Designing a minibinder against a DUF2922 domain-containing protein

A binding site that mixes nonpolar side chains with exposed backbone poses two chemical problems at once. The binder must cover the greasy surface closely, and it must replace the hydrogen bonds that polar groups lose as water is displaced. The DUF2922 domain-containing protein from Bacillaceae presents such a site, formed by strands, loops and a helix bearing acidic side chains.

The target sequence, possibly one domain of the protein, was: MKTLELHFVTSAGKTARLTVEQPQEPVNPEEVKEAMQSIIDAGVFIDSEGNTYEEIKAARLVERTVTEYSLN

The starting minibinder, 90 residues long, was: SKLDKFRRPAEALVKILRKYGYNAEVTFIEENGEDEIIIIISLEEEEEVPESELSPVVYILVQAFRSYVKQMAGDDPISVRIIVRKRKKQ

In silico complex, binder last:
Amino acid sequence: MKTLELHFVTSAGKTARLTVEQPQEPVNPEEVKEAMQSIIDAGVFIDSEGNTYEEIKAARLVERTVTEYSLN
Amino acid sequence: SKLDKFRRPAEALVKILRKYGYNAEVTFIEENGEDEIIIIISLEEEEEVPESELSPVVYILVQAFRSYVKQMAGDDPISVRIIVRKRKKQ
């Protein structure tokens, strides 16, 4: 299962993160940038402290795998 | 209302979707502790289709909005429903 992480810098200089479950592949960086910029330009998305999203920091395609071991 | 803090972000999302050529609407439902944000996205469409039919930018935006609502709702049981409609094949 893959997720696309969208990392923003807030007005307080902190990182805010949004995630896209089951991203369409292949991931086009220009389309990701366009979406992130639209979120920034809207000016109404905030972190829990009320700081607005101001800059694109990064986007990451993350795949997590889990191997479970029986320990009895 | 637990949905009040999502009104402006949801309306902003709808405005962005309209810039991409979609007819988009948002409805807020509050009902016995089951709060829901419903976003209806259509382009003169008559049948419901998967969200994967959305353009790549719009797909990212609606999924990011789901993430935003989940993150900002904390423990509140707030759901987001995205309904995409496309014209039926003749």

All structures here were predicted, and every judgment of binding was computed from their interfaces rather than measured.

In the starting model, the binder's second helix, including Pro56 through Met72, lay across the site. Its first helix met target Glu34, Ser38, Val44 and Phe45. A script chose the edits, and each candidate was built from the running best and compared with it. Edits were carried forward only where stated.

Candidate 1. Glu31Gly, in a binder loop, left predicted binding about the same. Neither residue made steady contact with the target, although elsewhere binder Tyr59 lost its hydrogen bond to the backbone of target Glu21. The loop apparently tolerated both the loss of charge and the added flexibility of glycine.

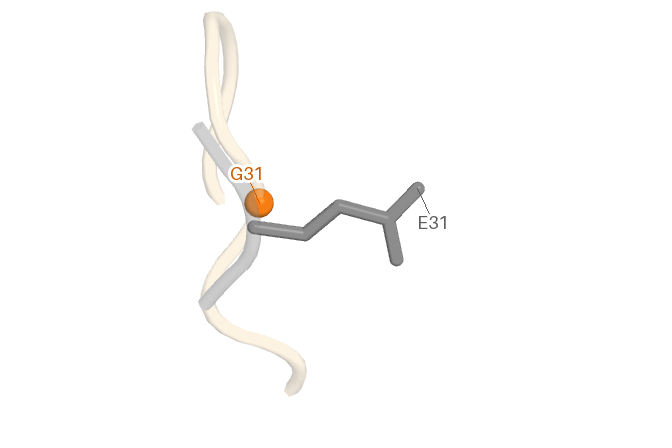
Binder Glu31Gly is shown with the old side chain gray and the new residue orange; target residues, blue in close-ups, are too distant to appear. Dashes in these pictures mark polar contacts in a single prediction; the discussion ignores those that don't recur across predictions.

Candidate 2. Tyr68Leu, in the second helix, brought a predicted loss. Tyrosine had rested against target Leu18, Phe45 and Tyr53 while hydrogen bonding to the backbone of Ile46. Leucine kept only the Phe45 contact. A shorter, purely nonpolar side chain probably could not span this patch, and it had no hydroxyl to offer the backbone.

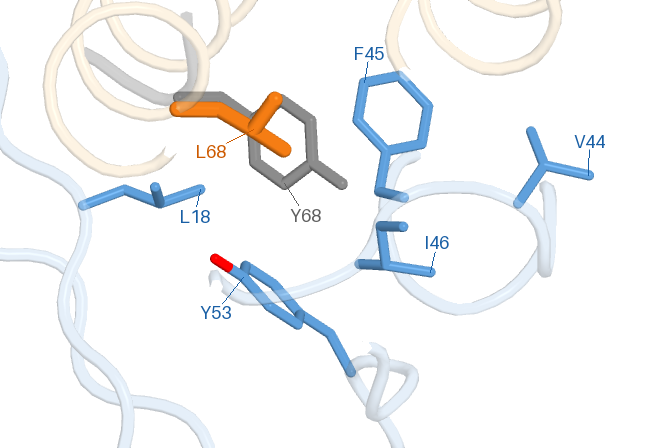
Binder Tyr68Leu is shown with target Leu18, Val44, Phe45, Ile46 and Tyr53.

Candidate 3. Arg8Leu in the first helix and Tyr59Phe in the second together came out level in the prediction. Leucine touched target Val44, as arginine had. Phenylalanine gave up the hydrogen bonds to the backbone of target Glu21 and Gln22, but stayed against Gln24 and reached Val20. Ring packing may have offset the missing hydroxyl, though neither edit was tested alone.

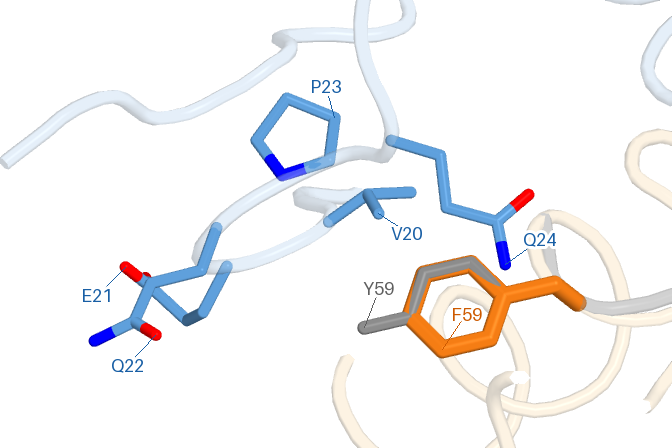
Binder Tyr59Phe appears beside target Val20 through Gln24.

Candidate 4. With Val57His and Ser67His, both in the second helix, the modelled interaction got weaker. His57 formed hydrogen bonds to target Glu31 but lost valine's contact with Ala35. His67 kept the bond to the backbone of target Thr19 but lost serine's other bond to that residue. Binder Tyr59 and Gln71 each lost a bond to target backbone as well, suggesting that the bulkier rings disturbed the seating of the helix.

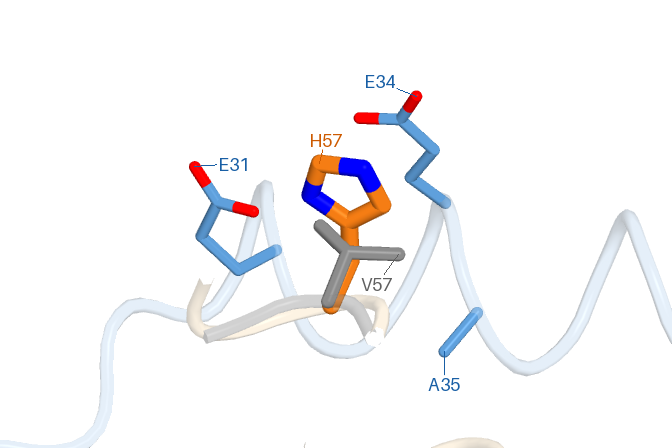
Binder Val57His is drawn with target Glu31, Glu34 and Ala35.

Candidate 5. The second-helix pair Tyr59Gln and Ser67Thr came out behind in the prediction. Gln59 hydrogen bonded to target Gln24, replacing tyrosine's packing there and its bonds to the backbone of Glu21 and Gln22. Thr67 preserved serine's hydrogen bonds to target Thr19 but no longer nestled against it. Loss of the aromatic ring is a plausible cause, although threonine's added methyl group may have contributed.

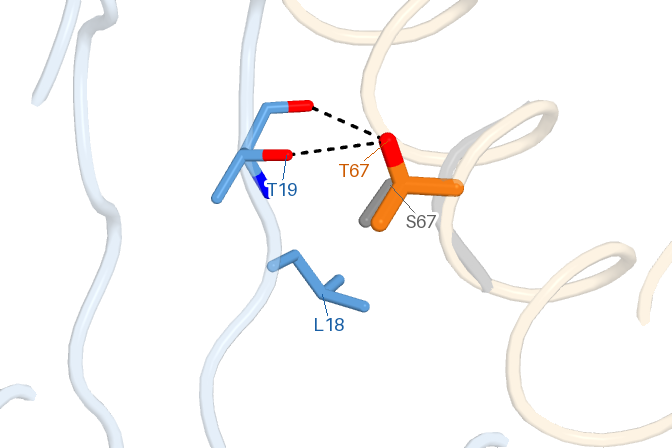
Binder Ser67Thr is shown beside target Leu18 and Thr19.

Candidate 6. Tyr59Ser and Tyr68Ile, again in the second helix, were predicted to diminish binding. Ser59 only grazed target Gln24 and made none of tyrosine's bonds to the backbone. Ile68 still met target Leu18, Phe45 and Tyr53 but lost the hydrogen bond to Ile46. Nonpolar contact with that patch was apparently not enough when both tyrosines were removed.

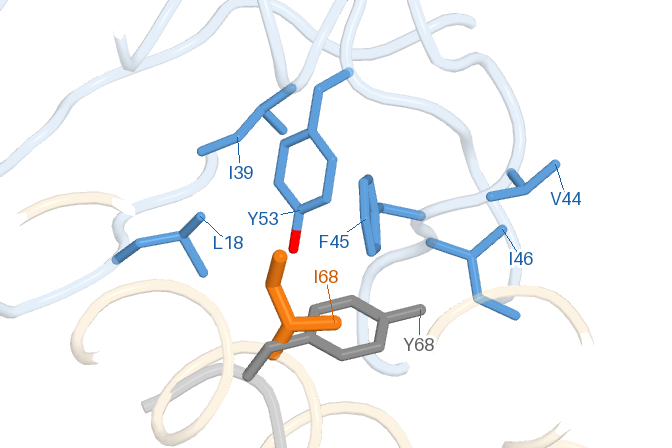
Binder Tyr68Ile appears among target Leu18, Ile39, Phe45, Ile46 and Tyr53.

Candidate 7. Pro9Trp and Ala12Ile, in the first helix, produced a large predicted loss. Proline had lain against target Val44 and Phe45, whereas tryptophan reached only Val44. Isoleucine also pressed on Val44, where alanine had merely brushed Ala42 and Val44. Binder Ile16 lost contact with target Ser38, and binder Ala64 with target Leu18, so the added bulk may have propped the surfaces apart.

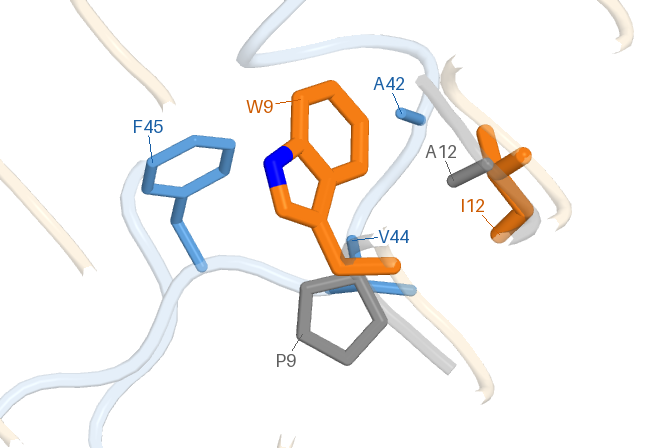
Binder Pro9Trp and Ala12Ile are drawn with target Ala42, Val44 and Phe45.

Candidate 8. Ile60Val and Leu61Phe, neighbours in the second helix, weakened the modelled interaction. The shorter Val60 kept target Ala35 but let go of Val32. Phe61 kept target Ile39 and exchanged Ala35 for Ser38 and Phase-adjacent loop residue Phe45. Both edits preserved nonpolar character, which suggests that shape mattered against the target helix, although their separate effects were unknown.

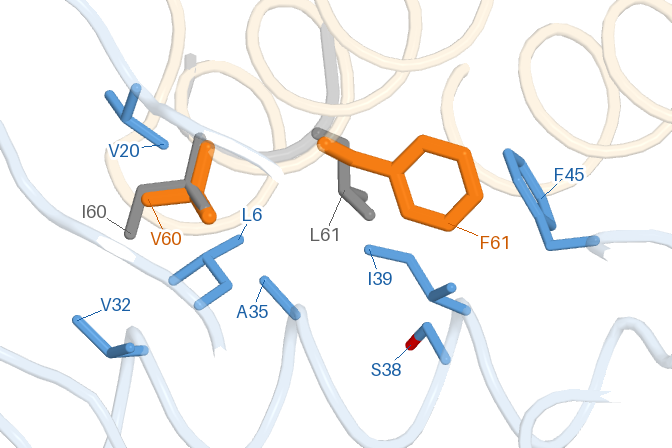
Binder Ile60Val and Leu61Phe are shown with target residues including Val32, Ala35, Ser38, Ile39 and Phe45.

Candidate 9. Ile40Thr in the binder's second strand and Glu44Gly in a loop gave a large predicted gain. Neither position had steady contact with the target before or after, so the contacts did not explain the result. A more polar strand residue or a more flexible loop might have altered how the fold supported its helices. Both edits were carried forward in the new running best.

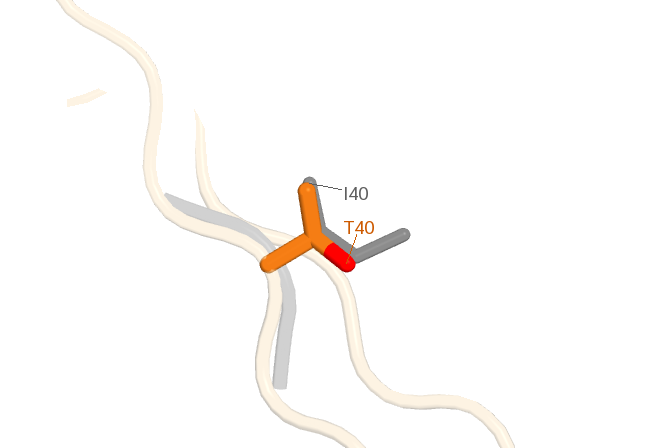
Binder Ile40Thr is shown with no target residue near enough to draw.

Candidate 10. Met72Ile, late in the second helix, made little difference to predicted binding. Methionine had leaned on target Asp47 and Ser48, while the shorter, branched isoleucine only skimmed these residues and Ile46. Contact between a nonpolar side chain and this polar part of the loop probably contributed little.

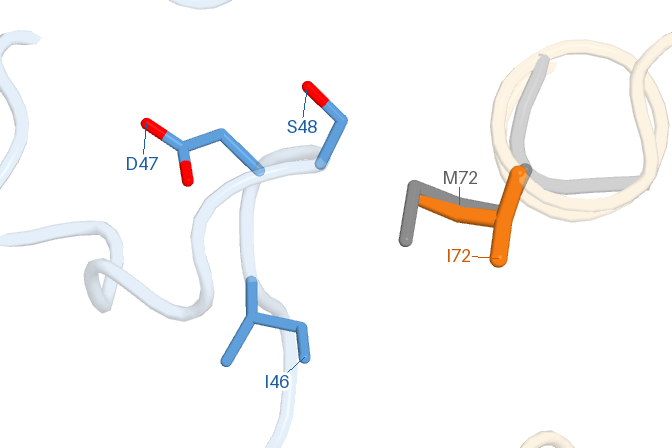
Binder Met72Ile appears beside target Ile46, Asp47 and Ser48.

Candidate 11. The prediction was also essentially unchanged by Ser52Gly in a loop together with Met72Leu in the second helix. Gly52 lost the hydrogen bond from serine's backbone to target Gln24, and Leu72 kept target Ser48 but not Asp47. Binder Tyr68 touched target Tyr53, a contact that came and went between models. Both edited positions seemed tolerant.

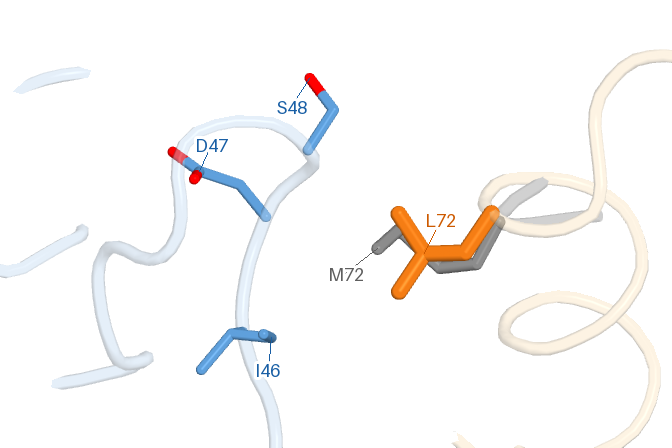
Binder Met72Leu is drawn with target Ile46, Asp47 and Ser48.

Candidate 12. Glu25Lys, in the binder's first strand, yielded neither a predicted gain nor a loss. Neither side chain engaged the target steadily. A positive charge might seem suited to an acidic target, but this one presumably sat too far from the interface to matter.

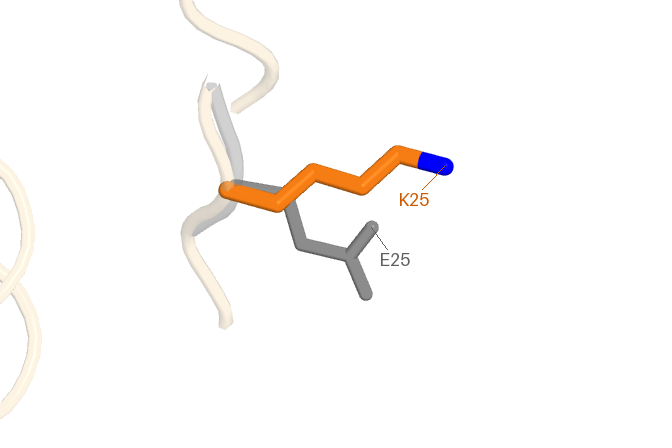
Binder Glu25Lys is shown with no target residue close enough to appear.

Candidate 13. Gln63Ala and Tyr68Gln, both in the second helix, fell behind the running best in the prediction. Ala63 retained the contact with target Val20. Gln68 preserved the hydrogen bond to the backbone of target Ile46 and the contact with Phe45, but lost Leu18. This pointed toward the missing ring, without excluding a cost from the alanine.

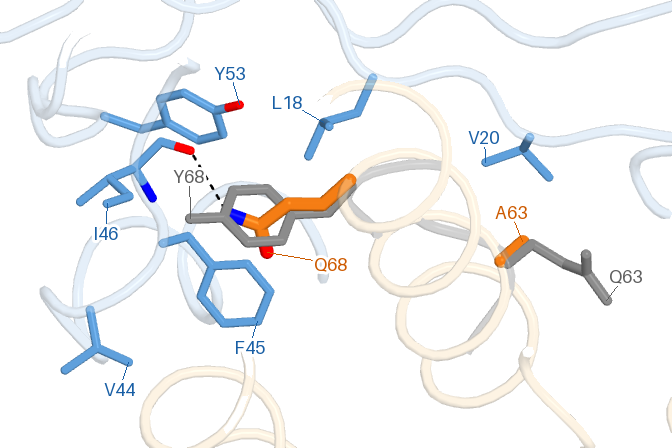
Binder Gln63Ala and Tyr68Gln appear with target Leu18, Val20, Phe45, Ile46 and Tyr53.

Candidate 14. Tyr68Glu alone was predicted to diminish binding. Like glutamine, glutamate kept target Phe45 and a hydrogen bond to the Ile46 backbone while losing Leu18. It also put a charge beside nonpolar groups, which is usually costly. Taken with Tyr68Leu, the result suggested that this second-helix position needed both a broad nonpolar face and a polar tip.

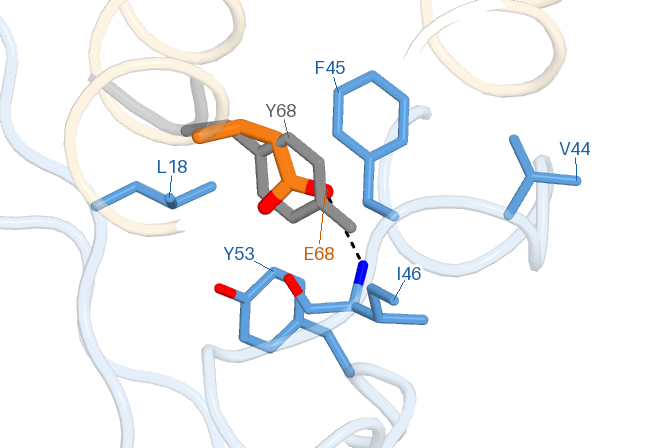
Binder Tyr68Glu is shown among target Leu18, Val44, Phe45, Ile46 and Tyr53.

Candidate 15. After Val57Arg, in the second helix, the modelled interaction was about as strong as before. Arginine formed a salt bridge with target Glu31, and its backbone hydrogen bonded to the same residue, but valine's contact with Ala35 disappeared. Surface salt bridges compete with water and restrain flexible side chains, so this one may only have repaid the lost packing.

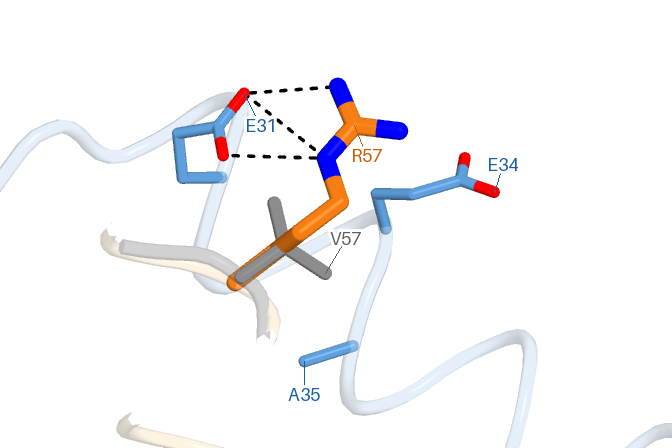
Binder Val57Arg appears beside target Glu31, Glu34 and Ala35.

Candidate 16. Pro9Leu in the first helix and Val57Asn in the second came out far behind in the prediction. Leu9 kept proline's contacts with target Val44 and Phe45. Asn57 stayed against target Glu31 but traded packing with Glu34 and Ala35 for a hydrogen bond to Glu34. Binder Tyr20 lost its hold on target Glu34, bonding to Ser38 instead, and binder Arg8 left target Val44. Either edit could have shifted the first helix.

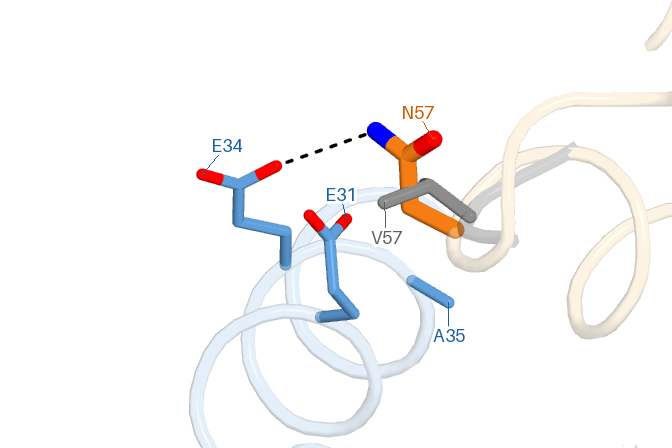
Binder Val57Asn is drawn with target Glu31, Glu34 and Ala35.

Candidate 17. Gln71Leu, in the second helix, had no appreciable effect on predicted binding. Glutamine's hydrogen bond to the backbone of target Arg17 gave way to glancing contacts with Arg17, Leu18 and Tyr53. That bond appeared dispensable, perhaps because water could replace it near the edge of the interface.

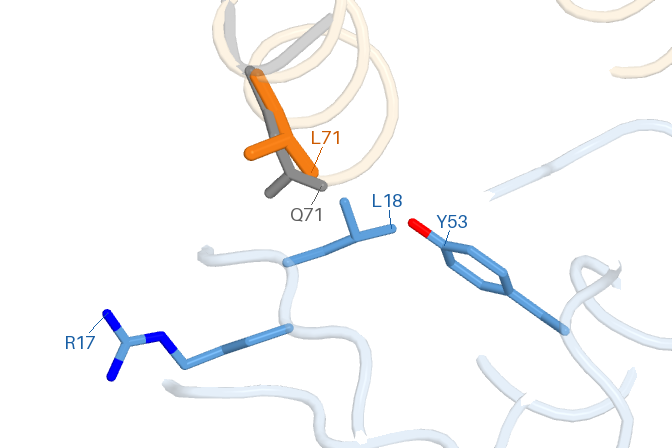
Binder Gln71Leu is shown with target Arg17, Leu18 and Tyr53.

Candidate 18. Ile41Ser, in the binder's second strand, was predicted to boost binding. Neither residue steadily touched the target, but binder Phe65 now met target Phe45, and binder Met72 gained target Ile46 while losing Ser48. A smaller strand residue may have let the second helix settle differently against the target loop. The Phe65 contact had also appeared in candidates 5 and 6, so it was no guarantee of improvement. The edit was kept.

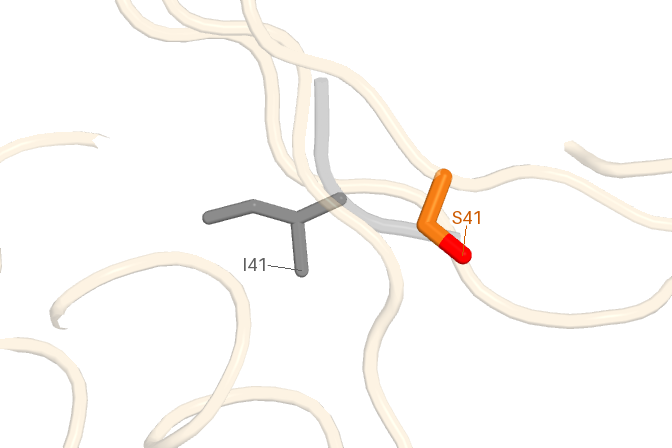
Binder Ile41Ser is shown with the old binder laid onto the new pose and no target residue near enough to draw.

The best design overall combined Ile40Thr, Ile41Ser and Glu44Gly, and it came out far ahead of the start in the prediction. Its sequence was: SKLDKFRRPAEALVKILRKYGYNAEVTFIEENGEDEIIITSSLGEEEEVPESELSPVVYILVQAFRSYVKQMAGDDPISVRIIVRKRKKQ

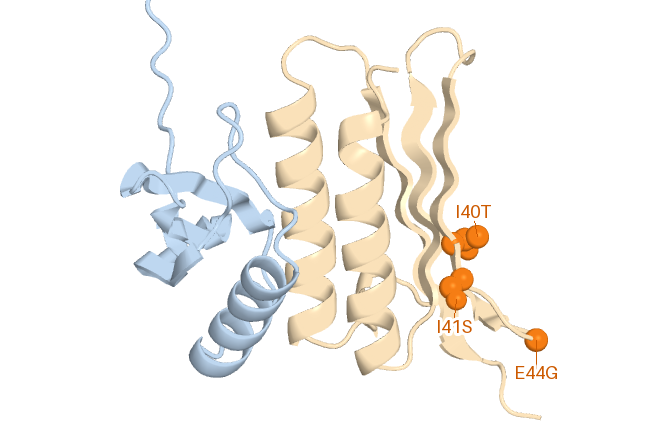
The final complex is shown with the target pale blue, the binder pale orange and the side chains that differ from the start as orange spheres.

Against this target, the predictions favored a helix that combined fitted nonpolar side chains with hydrogen bonds to exposed backbone. Binder Tyr68 was the clearest case, covering target Leu18, Phe45 and Tyr53 while bonding to Ile46. Paired edits suggested, less firmly, an aromatic ring at binder position 59 beside target Gln24, a small hydroxyl-bearing Ser67 opposite target Thr19, and aliphatic Ile60 and Leu61 against target Val32, Ala35 and Ile39. Binder position 57 accepted valine or arginine, and compact residues at 9 and 12 seemed to suit the target loop around Val44.

The predictions argued against replacing binder Tyr68, crowding the first helix or trading close packing for extra hydrogen bonds, while binder positions 8, 52, 71 and 72 tolerated the changes tried. What they favored most was keeping the interface side chains and placing smaller residues in the supporting fold, at binder position 41 and jointly at 40 and 44, where any benefit was presumably indirect.